# Substitutions in a nanobody designed against ribosomal protein uS17

The target was small ribosomal subunit protein uS17 from the Parcubacteria group.

Target sequence: MNSENGKVKYHRQLRGVVVSDKMQKTIVVAVSSYKKHSKYQKYFKLTKRFKVHDPDGKYHVGDRVIIKESRPLSKEKRWVVVGSSGSENK

Starting nanobody, numbered sequentially: EVQLVESGGGLVQAGGSLRLSCAASGFTFEFYILTWYRQAPGKEREWVAAILPDGFQIYADSVKGRFTISRDNSKNTVYLQMNSLKPEDTAVYYCNVFDFADIDDFNDYWGQGTQVTVSS

Predicted structure:
Amino acid sequence: MNSENGKVKYHRQLRGVVVSDKMQKTIVVAVSSYKKHSKYQKYFKLTKRFKVHDPDGKYHVGDRVIIKESRPLSKEKRWVVVGSSGSENK
Amino acid sequence: EVQLVESGGGLVQAGGSLRLSCAASGFTFEFYILTWYRQAPGKEREWVAAILPDGFQIYADSVKGRFTISRDNSKNTVYLQMNSLKPEDTAVYYCNVFDFADIDDFNDYWGQGTQVTVSS
Repeated sequence: MNSENGKVKYHRQLRGVVVSDKMQKTIVVAVSSYKKHSKYQKYFKLTKRFKVHDPDGKYHVGDRVIIKESRPLSKEKRWVVVGSSGSENK
Repeated sequence: EVQLVESGGGLVQAGGSLRLSCAASGFTFEFYILTWYRQAPGKEREWVAAILPDGFQIYADSVKGRFTISRDNSKNTVYLQMNSLKPEDTAVYYCNVFDFADIDDFNDYWGQGTQVTVSS
């Protein structure tokens, strides 16, 4: 385990896709990660959904976004959208 | 390497139906978000629908209620059932897979597209 391997020293940023924009100033973002199951010694993909603050109502279902961990804005909302994760850039 | 091949496009009259297929090759199809985009001539590429690994479906407002995305993990294939087609649905339809889990760079793979033309 190396101290330089983690990218979590600063408020974590995650990439995801917007799966709901029905709430005012709030989007739901699905984020996937790979996990190694210790019992089966295999990787599998887990998807989590986060409520994310979108103060300008700028993002919509299907948008690919970067979200950042923030101070809690409410009991359930600890993330803020910081930008698009555009596919054309690669 | 990931490959995506779309098929099922064609010419159809308004009000008609088409079913698009996207055959994926590579591996671990069931782990990925599968997405359909479309691009009409002279316009920017437009997101249409996506299906998450757990089967959750999302749609653009312009197609909600008319299009249905689905997947068959045994065939490594994602489908787009398009009903009640309108002339404004005319576009090249692209299959896309998006993977961002283990890589600082996200991986974005696209098919070559299939033409859908809806006549009035």

All structures and binding outcomes reported here were predicted by computation rather than measured.

## 1. F98M/F100S

Against the target, F98M/F100S made for a worse predicted binder than the starting design, which remained the reference. In the binder's CDR3, F98 had rested against target R64, and F100 against target R15, G16, V31 and S32. The mutant could not be placed reliably on the target. Removing the rings presumably cost packing, but the effects of the two substitutions could not be separated.

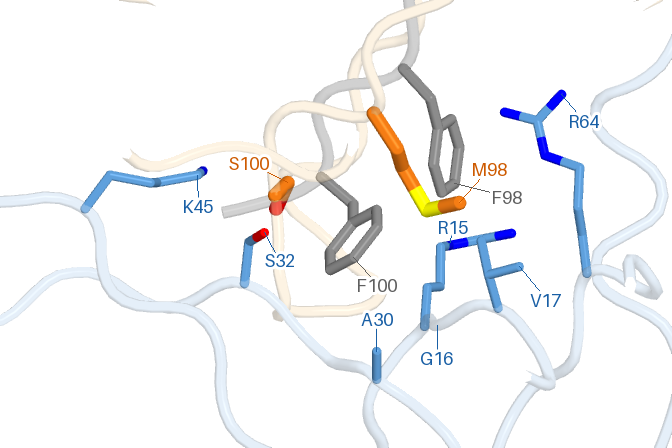
F98M/F100S near target R15, S32 and R64, with old side chains in gray, new ones in orange and target residues in blue. Dashes in these pictures mark polar contacts in a single prediction; only those that persist from model to model count as bonds in the text.

## 2. D104Y

D104Y was probably indistinguishable from the reference in computed binding and was not kept. Aspartate and tyrosine alike only grazed target R15, suggesting that this CDR3 side chain contributed little.

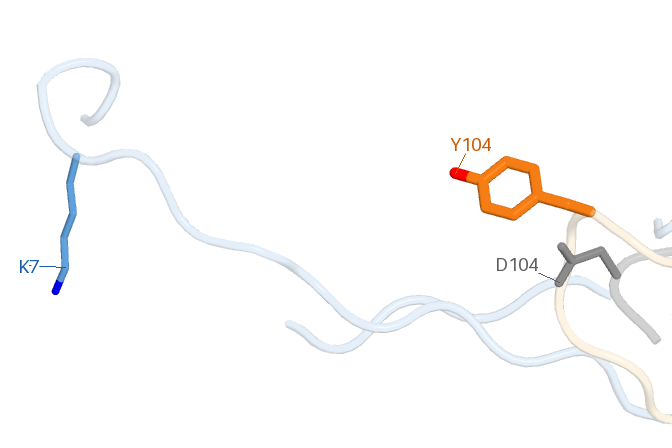
D104Y with target K7.

## 3. F31L

The predicted effect of F31L was to strengthen binding, and this mutant became the reference. In CDR1, F31 had packed against target F44 and K45 and formed a backbone hydrogen bond to K45. Leucine, smaller but still hydrophobic, retained only the K45 packing, while binder F100 lost contact with target V31. These losses did not explain the improvement.

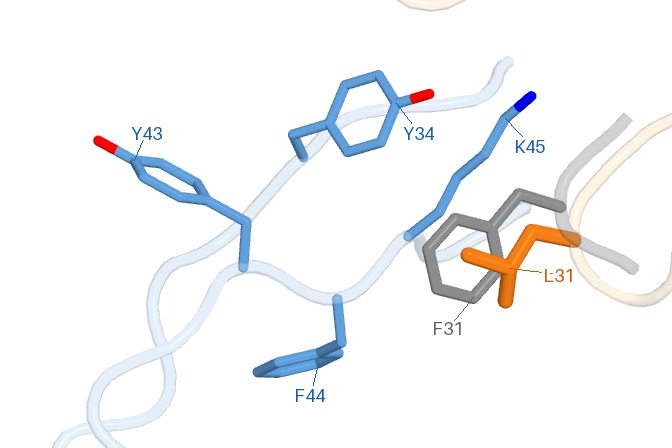
F31L with target Y34, Y43, F44 and K45.

## 4. F56H

Relative to the reference, F56H lowered the modelled affinity and was discarded. F56 in CDR2 had only brushed target V19 and R49, whereas histidine packed against V19. Closer contact was therefore no advantage, possibly because a polar ring was a poorer neighbor for valine.

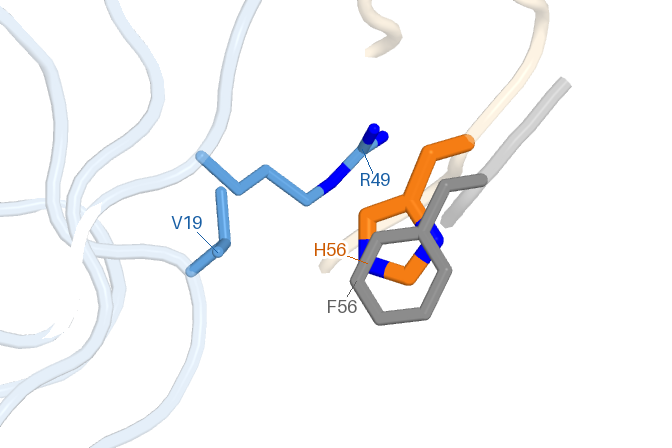
F56H with target V19 and R49.

## 5. Y32Q/L52S

Y32Q/L52S made for a far worse predicted binder and was dropped. Binder Y32 had hydrogen-bonded to target Y34, and binder L52 had lain against target V19. No dependable binding mode emerged for the mutant. A small, polar serine would be expected to cover valine poorly, although loss of the tyrosine could also have been responsible.

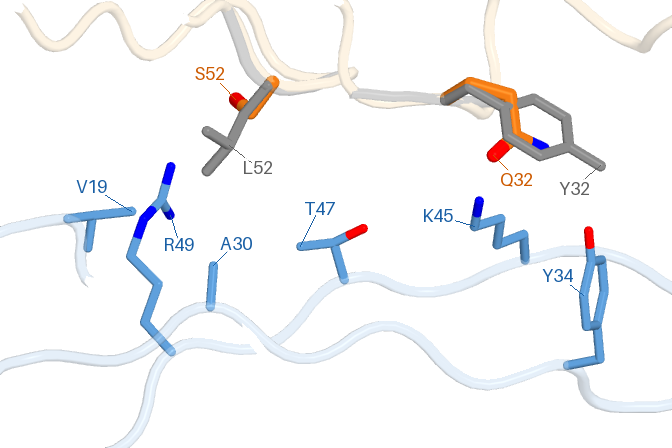
Y32Q/L52S laid onto the reference pose, with target V19, Y34 and nearby residues.

## 6. D102E/D108F

D102E/D108F was predicted to bind far more loosely than the reference and was rejected. In CDR3, D102 had made only glancing contact with target R15, while D108 had formed a salt bridge with target R64. The mutant's position on the target was uncertain. D102E preserved a negative charge and D108F removed one, making the latter the likelier cause, though this pair could not establish that.

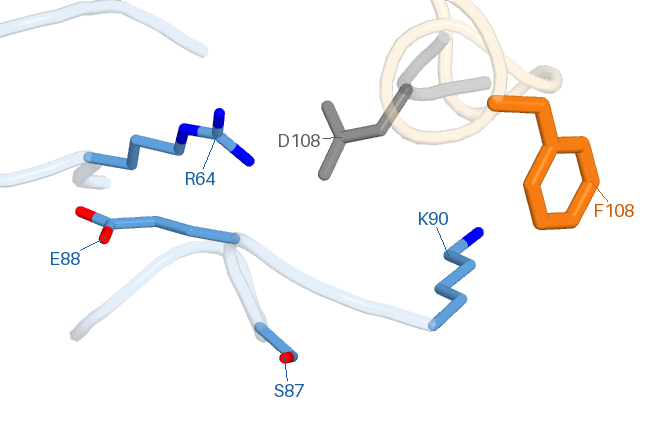
D108F with target R64, S87, E88 and K90.

## 7. F56G/Y59T

The computed effect of F56G/Y59T was to weaken binding, so the reference stood. In CDR2, F56 had lightly touched target V19 and R49, and Y59 target V61; neither replacement held a consistent contact. Binder L52 also lost its packing against target V19. A new salt bridge between binder D61 and target K22 apparently did not compensate, and neither substitution could be blamed individually.

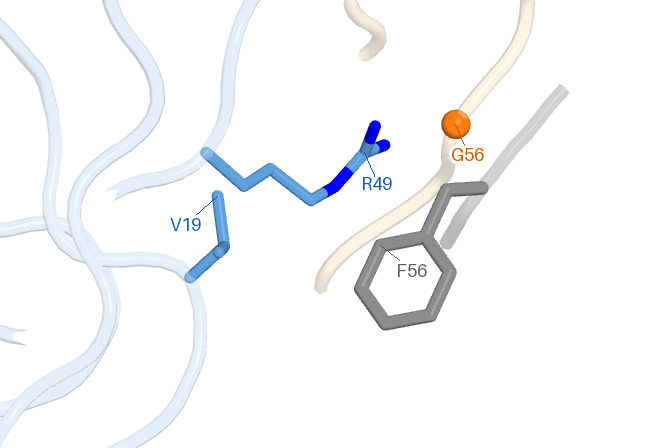
F56G with target V19 and R49.

## 8. D99I/I103V

With D99I/I103V, predicted affinity fell far below that of the reference, and the pair was discarded. Binder D99 had formed a salt bridge with target K45, whereas binder I103 had no stable partner on the target. The mutant gave no reliable complex. Isoleucine cannot pair with lysine's charge, a plausible explanation that the double substitution left unconfirmed.

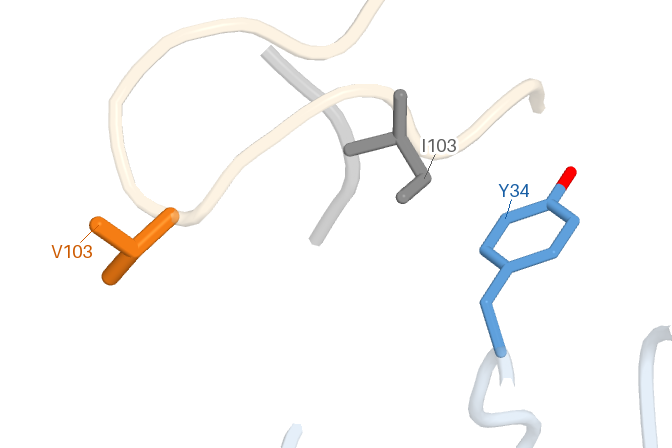
I103V, with the mutant laid onto the reference pose and target Y34 drawn.

## 9. Y59N

Against the target, Y59N made for a worse modelled binder and was not kept. Asparagine gave up the tyrosine's marginal contact with target V61, although binder L52 gained packing against target R49, and binder P53 against target T47. The contacts offered no clear reason for the decline.

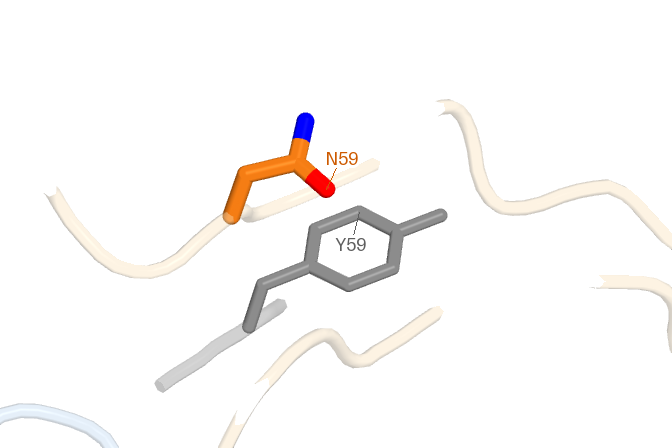
Y59N, with no target residue close enough to be drawn.

## 10. Y32V/F100Y

Y32V/F100Y was computed to bind far more loosely than the reference and was rejected. Binder Y32 had supplied a hydrogen bond to target Y34, and binder F100 had lain across target R15, G16, V17 and S32. The mutant could not be positioned with confidence. Valine lacks the hydrogen-bonding hydroxyl, while a hydroxyl added at binder position 100 might have been costly to bury; either change could have mattered.

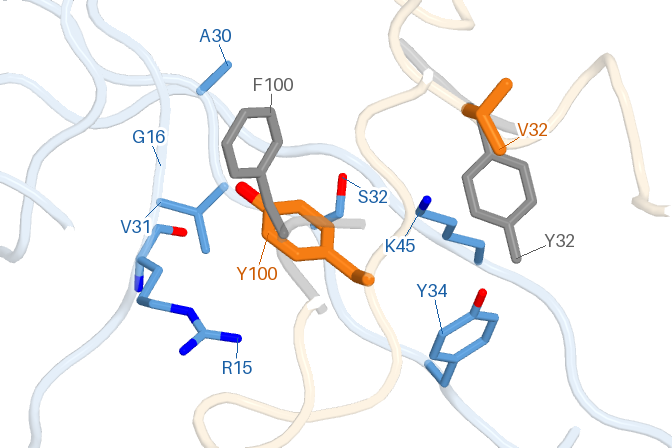
Y32V/F100Y laid onto the reference pose, with target R15, G16, S32, Y34 and nearby residues.

## 11. I103V

I103V left predicted binding about as it was and was not carried forward. Where isoleucine had made no lasting contact, valine packed against target Q13, L14 and R15 and formed a backbone hydrogen bond to R15. Binder Y37 also gained packing against target R64, and binder D99 against target Y34. The added contacts thus brought no evident benefit.

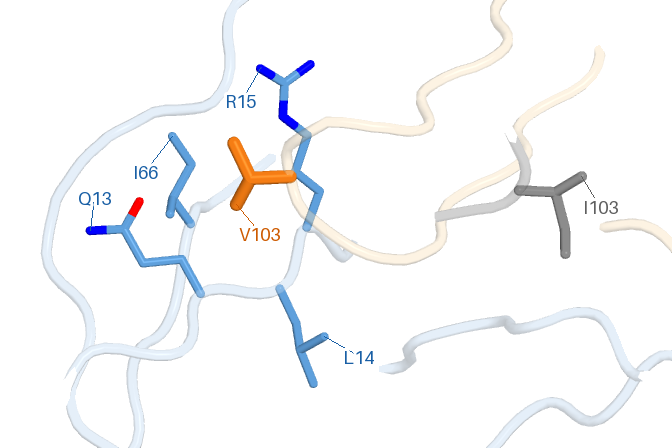
I103V with target Q13, L14, R15 and I66, the reference binder laid onto the new pose.

## 12. D108F

Relative to the reference, D108F greatly lowered the expected affinity and was discarded. It replaced the carboxylate that had paired with target R64 by an uncharged ring, and no trustworthy complex was obtained. This substitution alone was enough for a loss like that of mutant 6, suggesting that the salt bridge anchored the interface.

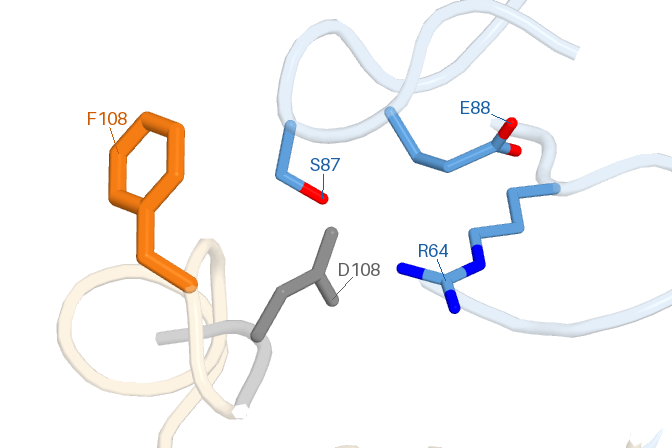
D108F laid onto the reference pose, with target R64, S87 and E88.

## 13. F98S

F98S made for a far worse predicted binder and was dropped. The phenylalanine had packed against target R64, and with serine the binder had no well-defined placement. An aromatic ring offers arginine a broad contact surface that serine cannot provide. A preference for the ring would also fit mutant 1, which carried methionine here.

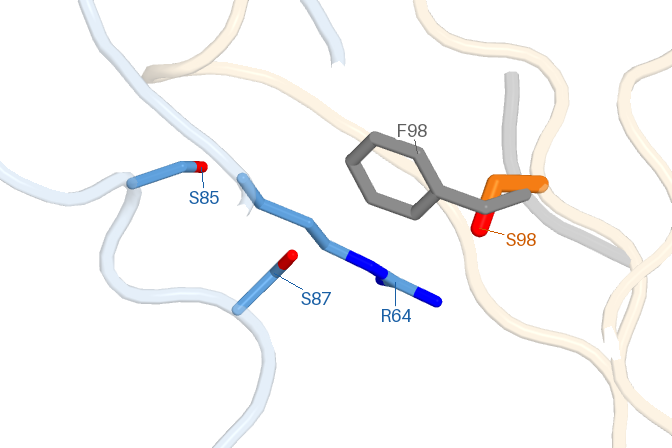
F98S laid onto the reference pose, with target R64, S85 and S87.

## 14. Y32F/A101I

Y32F/A101I was predicted to bind far more tightly than the reference and replaced it, with F31L retained. Binder residue 32 exchanged its hydrogen bond to target Y34 for packing against target K45. Binder residue 101 still lay against target Y34, now with a larger hydrophobic side chain. Binder P53, D99 and F100 gained packing against target T47, Y34 and L14, respectively. Better nonpolar coverage of the target's Y34 ring and K45 side chain may have produced the gain, but neither substitution was tested alone.

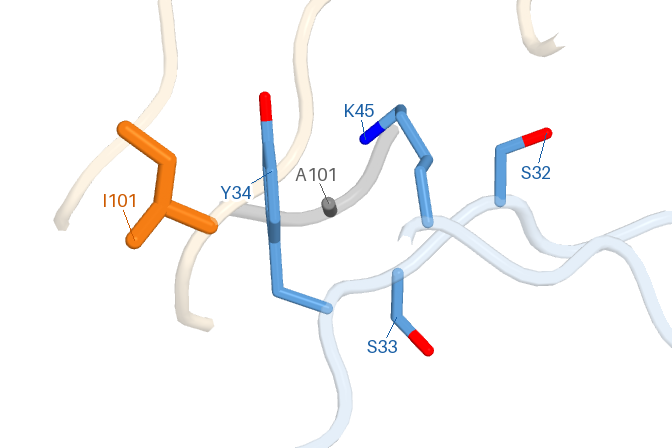
A101I with target S32, S33, Y34 and K45.

## 15. F56M

The modelled effect of F56M was to weaken binding, and it was not kept. Methionine packed against target V19 and R49, which phenylalanine had only skimmed. However, binder F100 lost its contact with target V31 and its backbone hydrogen bond to target K45, and binder I101 came away from target Y34. The closer fit of CDR2 may have come at the expense of CDR3.

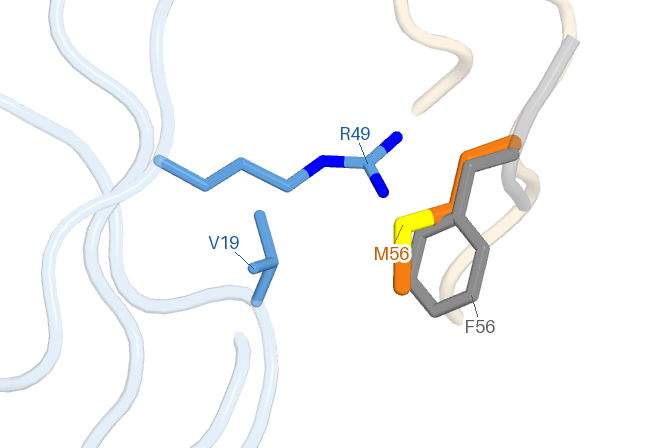
F56M with target V19 and R49.

## 16. P53V/I103V

With P53V/I103V, computed affinity was far lower than that of the reference, and the pair was rejected. Binder residue 53 shifted its packing from target T47 to K45. Binder V103 kept the contact with target Q13 and the backbone hydrogen bond to target R15, but no longer packed against R15. Binder F32, F98 and F100 lost packing against target K45, R15 and L14, respectively, although F100 gained target G16. The spread of these changes suggested a disturbance across several loops.

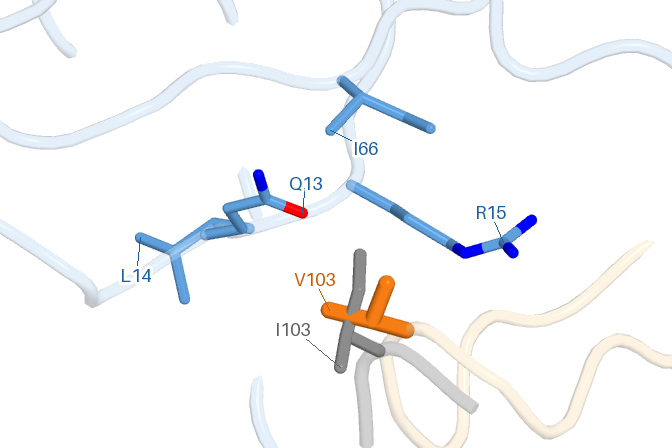
I103V with target Q13, L14, R15 and I66.

## 17. I103V

Made in the current reference, I103V gave a worse predicted binder and was discarded. Isoleucine had packed against target Q13 and R15 with a backbone hydrogen bond to R15, whereas valine made no persistent contact. Binder F100 gained target G16 but lost its packing against target L14 and its backbone hydrogen bond to target K45.

The same substitution had been neutral in mutant 11, so the longer side chain seemed to matter once it engaged the target. The larger decline in mutant 16 suggested that P53V had added a cost there.

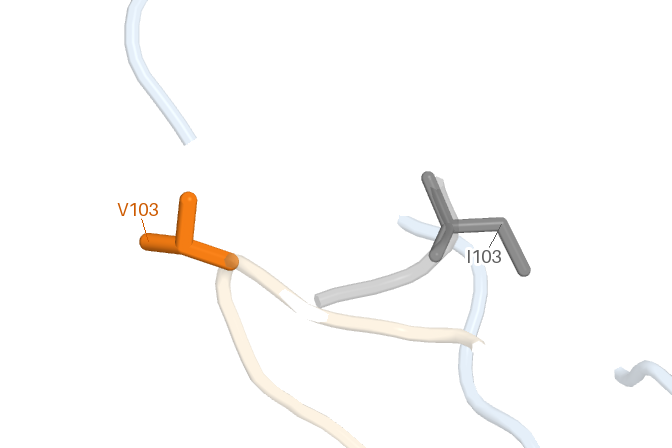
I103V, with the reference binder laid onto the new pose and no target residue close enough to be drawn.

## Final design and target preferences

The best design overall was mutant 14, carrying F31L/Y32F/A101I. It was predicted to bind far better than the starting nanobody, and its interface was modelled with moderate confidence.

Final sequence: EVQLVESGGGLVQAGGSLRLSCAASGFTFELFILTWYRQAPGKEREWVAAILPDGFQIYADSVKGRFTISRDNSKNTVYLQMNSLKPEDTAVYYCNVFDFIDIDDFNDYWGQGTQVTVSS

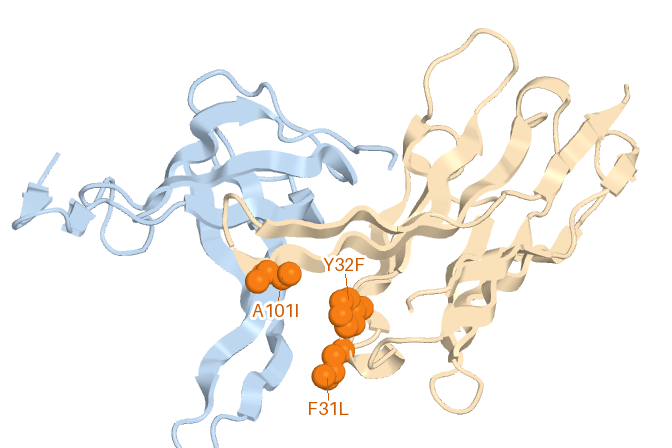
The final complex, with the target in pale blue, the binder in pale orange and the F31L/Y32F/A101I side chains as orange spheres.

The predictions favored a binder that met target R64 with an acidic side chain at position 108 and an aromatic ring at 98, each supported by a large loss after a single substitution. Around target K45 and Y34, they favored hydrophobic binder residues: leucine at 31, and phenylalanine at 32 together with isoleucine at 101. In that setting, isoleucine at binder position 103 suited target Q13 and R15 better than valine did.

The binder's acidic D99 beside target K45, aromatic F100 against target L14, R15 and V31, and nonpolar L52 and P53 against target V19 and T47 also appeared worth keeping, although each was changed only in a double mutant. Other contacts were never tested: binder Y37 and N96 hydrogen-bonded to target R64, binder D54 paired with target R49, and binder W47 and I58 covered target V61.

The predictions argued against removing the charge partners of the target's basic residues or replacing hydrophobic contact residues with small polar ones. They also favored leaving binder F56 and Y59 aromatic despite their light contact with the target, and showed that additional contacts alone were an unreliable guide to better computed binding.